# A nanobody against a bacterial RNA helicase

The starting design is a nanobody that sits across a largely loop-built surface of its target, a bacterial RNA helicase, using all three CDRs and part of its framework.

Target sequence: MYTIKLMNEYLHGPIWIYDEDGYIRRKYPLIDNNEELQRLNEQARKLYDSFYSFDENDNACTFNEDEYKAAHKEMVEIIKKIIQKLEEINNNDFVIEDYITKDIVD

Starting nanobody: QVQLVESGGGVVQPGRSLRLSCAASGFIFRIYIMGWYRQAPGKQRELVASIIVEYDLDNYADSVKGRFTISRDNSKNTMYLQMNSLKPEDTAVYYCATFTRYGGTMYAYWGQGTQVTVSS

This is the structural model for those sequences.
């Protein structure tokens, strides 16, 4: 059973694909070929990445916590659409683990 | 000290190909992400393609999917961007970037950029 983990990470959309042995997979046609999922994945990626800023003279990146908090509802709405679409296409192919809408406190 | 050197830019006709290279030197460390960005005049710098190094997991901007391929030479600290079916809209300065994590902070290192111009 594959696992779809929903996690925010810089320069990668929230959809992470793990096989039954726990390895990340680069390709998964069921998801890769779904245009709506790819659109939503890119939308969430762009939103999350927008909270990072870079200065050409400062190598340390800044994460804007205030903007992140202010946009949390927008992010949750995108993730819920992703979950809904994943559930529509799932035929016992994978389980979904959502680490975004429930806030990971650890 | 970290140095990133891009090469392979130039002027080409629409529909042609270019291959950009990024050579990393001056460090022994764990690169977290390597990527290509571009910036056209009057626009914000945008992601073109990236690799999450630990997983060799590549990602692409929608505007270049199917046309551009990011790759890495494991025996060298070198990253490539193969750009096929170039369009005038791909005209920009292309920047190589590397990202590392240390102590919970992400650090970004940028090259000076290489010009790509697609015009007839």

Residues are numbered sequentially along each chain, not by an antibody scheme. CDR1, CDR2 and the neighbouring framework gather around the target loop running from Glu9 to His12, and CDR2 continues over the target's Trp16, Ile24 and Arg26. CDR3 reaches from that same loop to the target's Tyr52 and Phe54, and lies alongside its Asn59, Ala60 and Cys61.

The structures and the effect of every swap are inferred by computation, not measured. Each variant is built on the best design so far, the parent sequence, and compared with it.

## Around the target's Tyr10, Leu11 and His12

Against the target, the Ser50Asp + Asn59Gln variant is predicted to perform far worse than the parent sequence. In the parent's CDR2, Ser50 rests against the target's Leu11, while Asn59 only grazes Leu11 and His12. The variant cannot be placed reliably, so its contacts are unknown. A carboxylate beside a leucine could be costly to bury, but the two swaps cannot be separated here.

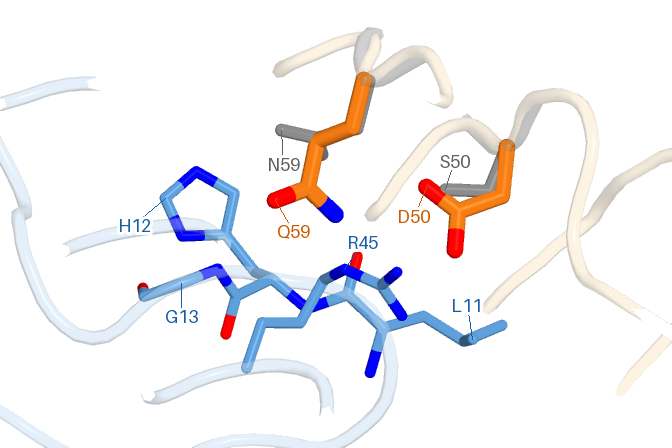
Ser50Asp + Asn59Gln laid onto the parent's pose near target Leu11, His12 and Arg45, with old side chains gray, new ones orange and target residues blue. The close-ups each come from a single predicted structure, whose polar contacts are dashed; only those that persist from model to model count as bonds in the text.

In terms of predicted binding, Phe99Trp is a large step backward. Phe99 in CDR3 lies against the target's Tyr10, Leu11 and Phe54, joining two loops through one hydrophobic cluster. With tryptophan, no dependable complex emerges. The space is probably fitted closely to a phenyl ring and ill suited to an indole.

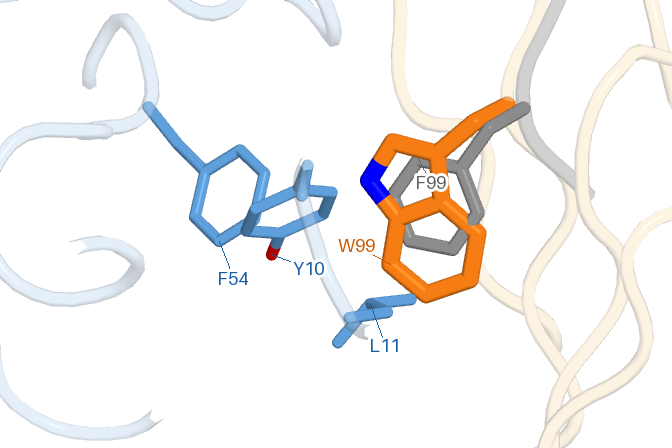
Phe99Trp beside the target's Tyr10, Leu11 and Phe54.

Scoring of Tyr55His + Phe99Tyr places its expected binding far below the parent's. Tyr55 in CDR2 normally leans on the target's Ile24, and the variant's own position is uncertain. Tyrosine at 99 would bring a hydroxyl into the hydrophobic cluster, a plausible liability, though the histidine may also contribute.

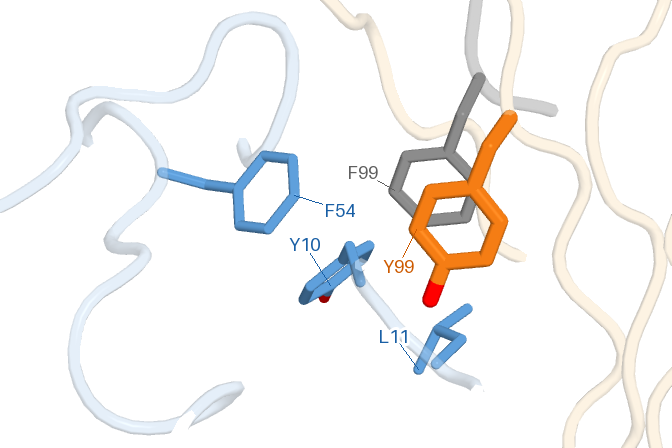
Phe99Tyr with target residues Tyr10, Leu11 and Phe54.

The Ile52His variant is predicted to perform better than the parent sequence. Ile52 in CDR2 touches the target's His12 and Trp16. Histidine keeps the His12 contact, exchanges Trp16 for Leu11 and adds a hydrogen bond to the backbone of Tyr10. That bond, which an isoleucine side chain cannot make, may explain the gain, even though the binder's Arg101 loses its salt bridge to the target's Glu9. His52 is carried forward.

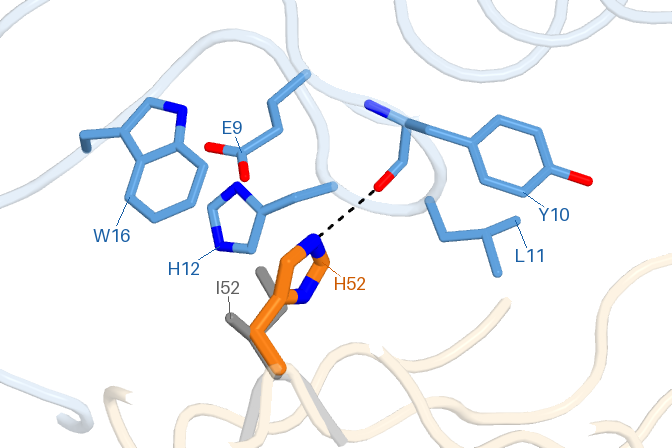
Ile52His among the target's Glu9, Tyr10, Leu11, His12 and Trp16.

## The CDR2 loop and the CDR3 face

For modelled binding, Asp56Gln is neither a gain nor a loss. In the new parent, Asp56 of CDR2 makes both a salt bridge and a backbone hydrogen bond with the target's Arg26. Glutamine keeps only the backbone bond, which suggests that the charge pair adds little. The parent keeps its aspartate.

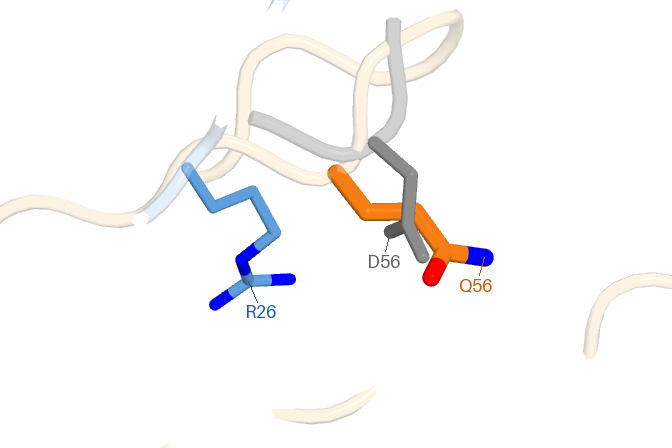
Asp56Gln next to the target's Arg26.

The prediction for Met106Phe places it far below the parent sequence. Met106 in CDR3 nestles among the target's Tyr10, Tyr52 and Cys61, and its backbone hydrogen-bonds to that of Cys61. The variant has no well-defined placement. A flexible methionine can presumably follow this surface where a rigid ring cannot.

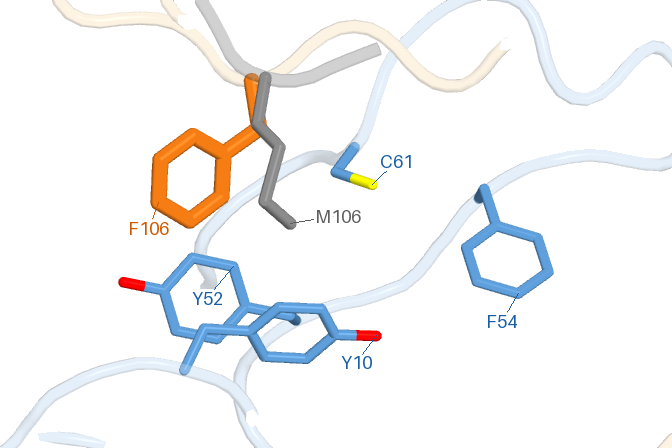
Met106Phe among the target's Tyr10, Tyr52, Phe54 and Cys61.

Against the target, the Phe99Val variant is expected to perform far worse than the parent. Its modelled complex is too uncertain to read, but valine is probably too short to span the target's Tyr10, Leu11 and Phe54. With both a larger and a smaller side chain faring badly, shape seems to count here as well as hydrophobicity.

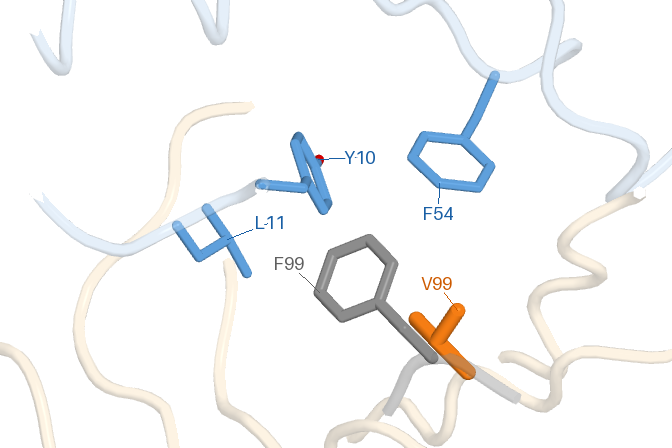
Phe99Val facing the target's Tyr10, Leu11 and Phe54.

In terms of computed binding, Leu57Thr + Ala108Gly is a step backward. Leu57 in CDR2 covers the target's His12, Trp16, Ile24 and Arg26, whereas threonine reaches only Ile24. In CDR3, Gly108 preserves the backbone-to-backbone bond with the target's Asn59, but loses alanine's other hydrogen bond to that residue and its contact with Phe54. Both swaps remove nonpolar surface, and either could account for the decline.

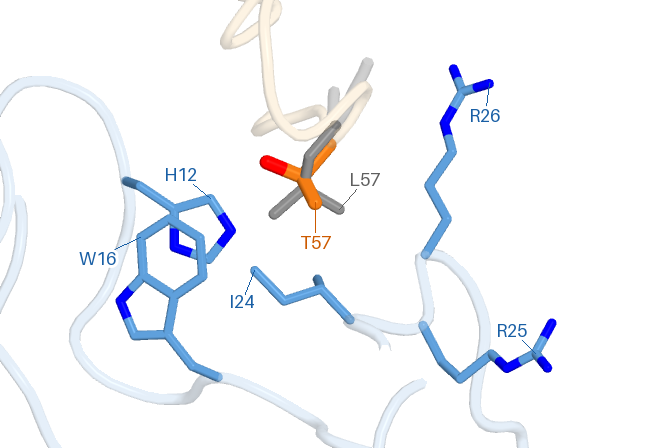
Leu57Thr over the target's His12, Trp16, Ile24 and Arg26.

Scoring of Ser50Leu + Met106Phe puts its predicted binding far below the parent's. In this parent, Ser50 both touches the target's Leu11 and hydrogen-bonds to its backbone, a bond that a leucine side chain could not supply. The variant finds no convincing position on the target. Since Met106Phe already fares very badly alone, the result says little about Leu50, except that it offers no rescue.

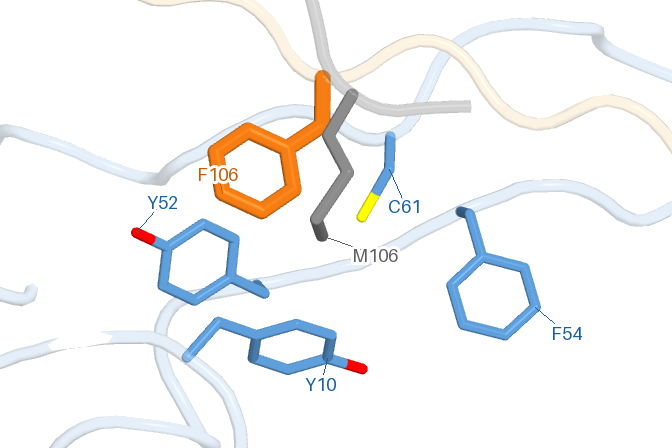
Met106Phe near the target's Tyr10, Tyr52, Phe54 and Cys61.

The Arg101Ile + Tyr107Ser variant, with both swaps in CDR3, is predicted to perform worse than the parent sequence. Neither arginine nor isoleucine at 101 holds a consistent contact in this comparison. Tyr107, however, lies over the target's Asn59 and Ala60, while serine merely brushes Cys61. Elsewhere, the binder's Thr105 leaves the target's Ala60, Met106 loses its backbone bond to the target's Cys61, and Leu57 comes off the target's His12. The tyrosine may help seat CDR3, although a role for Arg101 cannot be excluded.

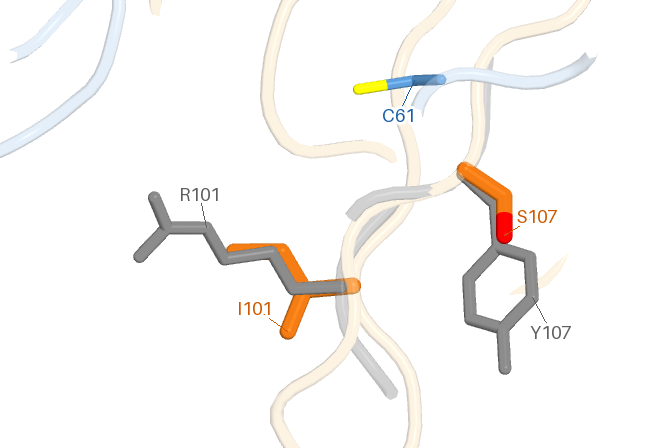
Arg101Ile + Tyr107Ser with the target's Cys61, the parent laid onto the variant's pose.

For expected binding, Leu57Gln + Ala108Trp is a large step backward, and the resulting complex is too doubtful to assign contacts. Glutamine would put a polar amide where leucine covers the target's Trp16 and Ile24. Tryptophan would have to fit where a methyl group meets the target's Phe54, and might push the binder's backbone away from the target's Asn59. Either change, or both, could be responsible.

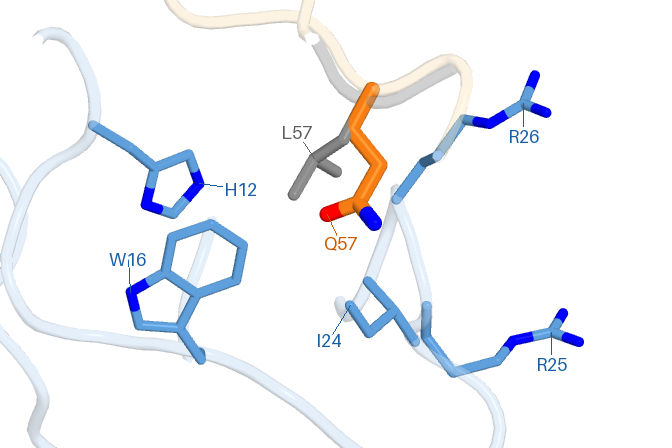
Leu57Gln laid onto the parent's pose by the target's His12, Trp16, Ile24 and Arg26.

## Where CDR1 and CDR2 meet the target

The calculation places Tyr32Gln + Ser50Leu far below the parent sequence. Tyr32 in CDR1 rests on the target's Glu9 and hydrogen-bonds to it. Whether glutamine could do the same is unknown, because the variant has no trustworthy placement. Leucine at 50 may crowd the target's Leu11, but once again it comes with a second swap and cannot take the blame alone.

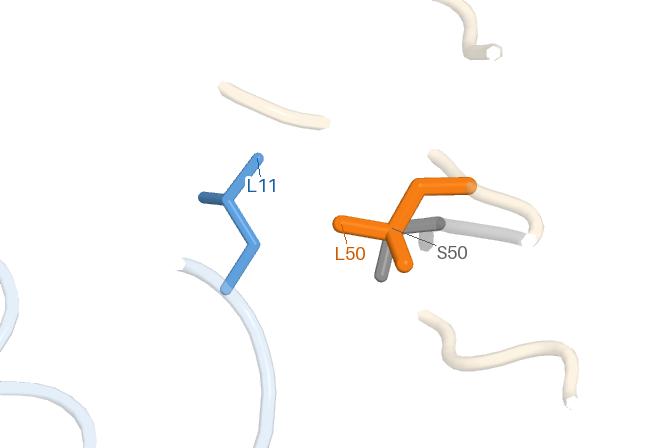
Ser50Leu beside the target's Leu11.

Against the target, the His52Ala variant is predicted to perform far worse than the parent. The complex becomes poorly defined. A methyl group cannot replace histidine's hydrogen bond to the backbone of the target's Tyr10, and it would fill much less of the space beside Leu11 and His12. Taken with the earlier isoleucine, this suggests that position 52 benefits from both bulk and a well-placed polar group.

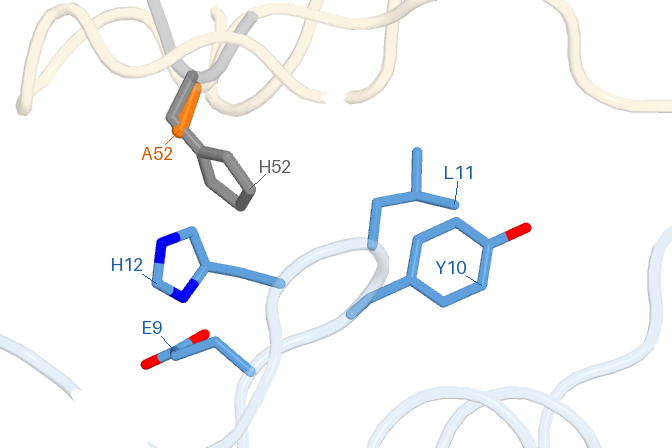
His52Ala along the target's Glu9, Tyr10, Leu11 and His12.

In terms of modelled binding, Ser50Met is a large step backward, and here position 50 is changed on its own. There is no reliable structure from which to read new contacts. Methionine lacks the hydroxyl that bonds to the backbone of the target's Leu11, and is probably too long for the gap. Having a hydrophobic neighbour is evidently not enough reason to enlarge this serine.

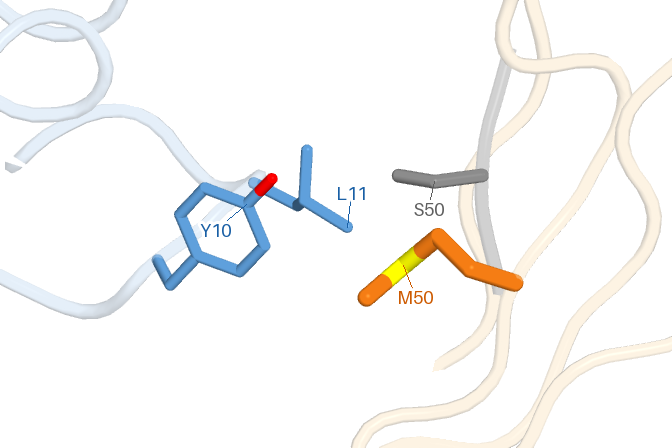
Ser50Met next to the target's Tyr10 and Leu11.

Scoring of Asp56Gly leaves its predicted binding level with the parent's. Like glutamine, glycine keeps the backbone hydrogen bond to the target's Arg26 and gives up the salt bridge. The binder's Arg101 also regains its pairing with the target's Glu9, which might offset a small loss. Still, the simplest reading of both variants is that the side chain at 56 matters little. The parent is unchanged.

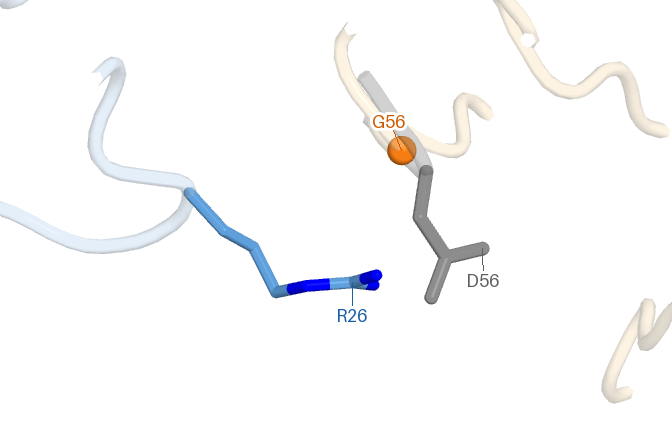
Asp56Gly beside the target's Arg26.

The Tyr55Gly + Asn59Leu variant is predicted to perform far better than the parent sequence. In this parent, the binder's Asn59 hydrogen-bonds to the backbone of the target's Leu11 and touches His12. Leucine instead lies against Leu11 and reaches Arg45 on a target helix. Tyr55 rests on the target's Trp16 and Ile24, whereas glycine only skims Ile24 and Arg26.

Other contacts shift too. The binder's His52 trades the target's Leu11 for Trp16, and Arg101 pairs with the target's Glu9, while Tyr32 loses its hydrogen bond to that glutamate and Asp56 its salt bridge to the target's Arg26. Leucine may provide better nonpolar cover for Leu11, and glycine may let CDR2 settle more comfortably, but their shares of the gain are unknown. Both swaps are carried forward.

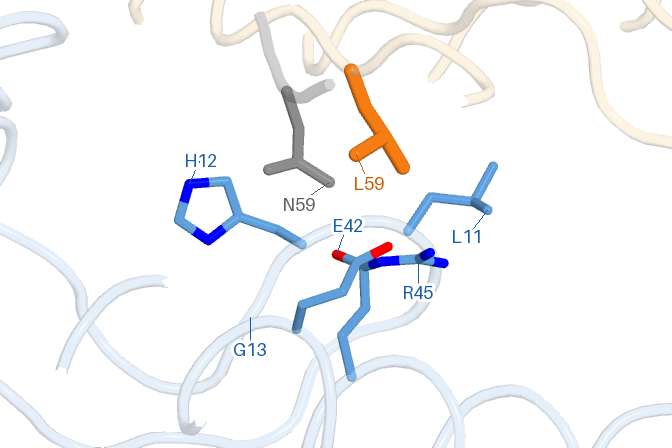
Asn59Leu among the target's Leu11, His12, Glu42 and Arg45.

In terms of predicted binding, Tyr32Lys is an improvement over this new parent. Tyr32 now makes only glancing contact with the target's Glu9 and Tyr10. Lysine lies along Glu9 and forms a salt bridge with it, so the gain probably comes from replacing an underused ring with a complementary charge. The binder's His52 also comes into contact with Glu9, while Ile33 leaves the target's Leu11 and Met106 leaves the target's Phe54. Lys32 is kept.

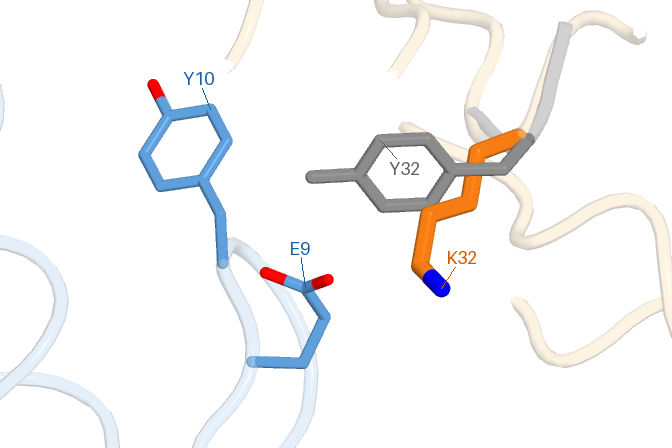
Tyr32Lys beside the target's Glu9 and Tyr10.

## The interface as a whole

The best design overall carries Tyr32Lys + Ile52His + Tyr55Gly + Asn59Leu. It is predicted to bind far better than the starting nanobody, and its interface is modelled with confidence.

Final nanobody: QVQLVESGGGVVQPGRSLRLSCAASGFIFRIKIMGWYRQAPGKQRELVASIHVEGDLDLYADSVKGRFTISRDNSKNTMYLQMNSLKPEDTAVYYCATFTRYGGTMYAYWGQGTQVTVSS

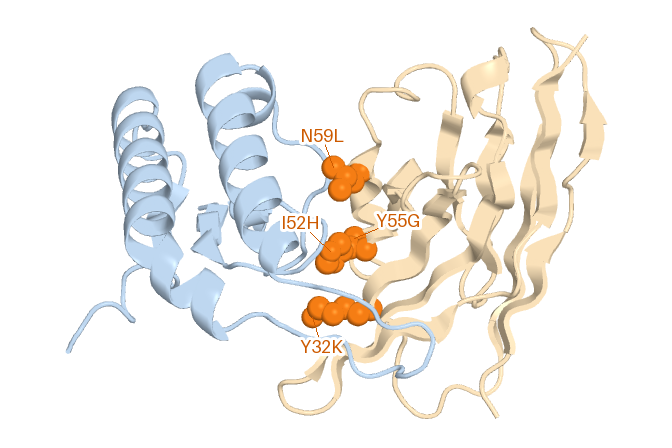
The whole final complex, with the target pale blue, the binder pale orange and side chains that differ from the start as orange spheres.

The predictions favor a binder that closely surrounds the target loop from Glu9 to His12. Positive side chains at binder positions 32 and 101 pair with the target's Glu9, and histidine at 52 combines packing with a hydrogen bond to the backbone of the target's Tyr10. Position 50 does best as a small serine, with the binder's Leu47 and Leu59 covering the target's Leu11 nearby. Leucine at 59 is favored together with glycine at 55, and leucine at 57 appears to suit the patch around the target's Trp16 and Ile24. Position 56 is tolerant, probably because its backbone makes the useful contact.

In CDR3, the predictions favor phenylalanine at 99, between the target's Tyr10 and Phe54, and a flexible methionine at 106. Tyr107 and a small Ala108 appear to help hold the binder's backbone along the target's Asn59 to Cys61, though that evidence comes from paired swaps. The clearest things to avoid are a larger or smaller side chain at 99, a rigid ring at 106, a long side chain at 50 and a very short one at 52.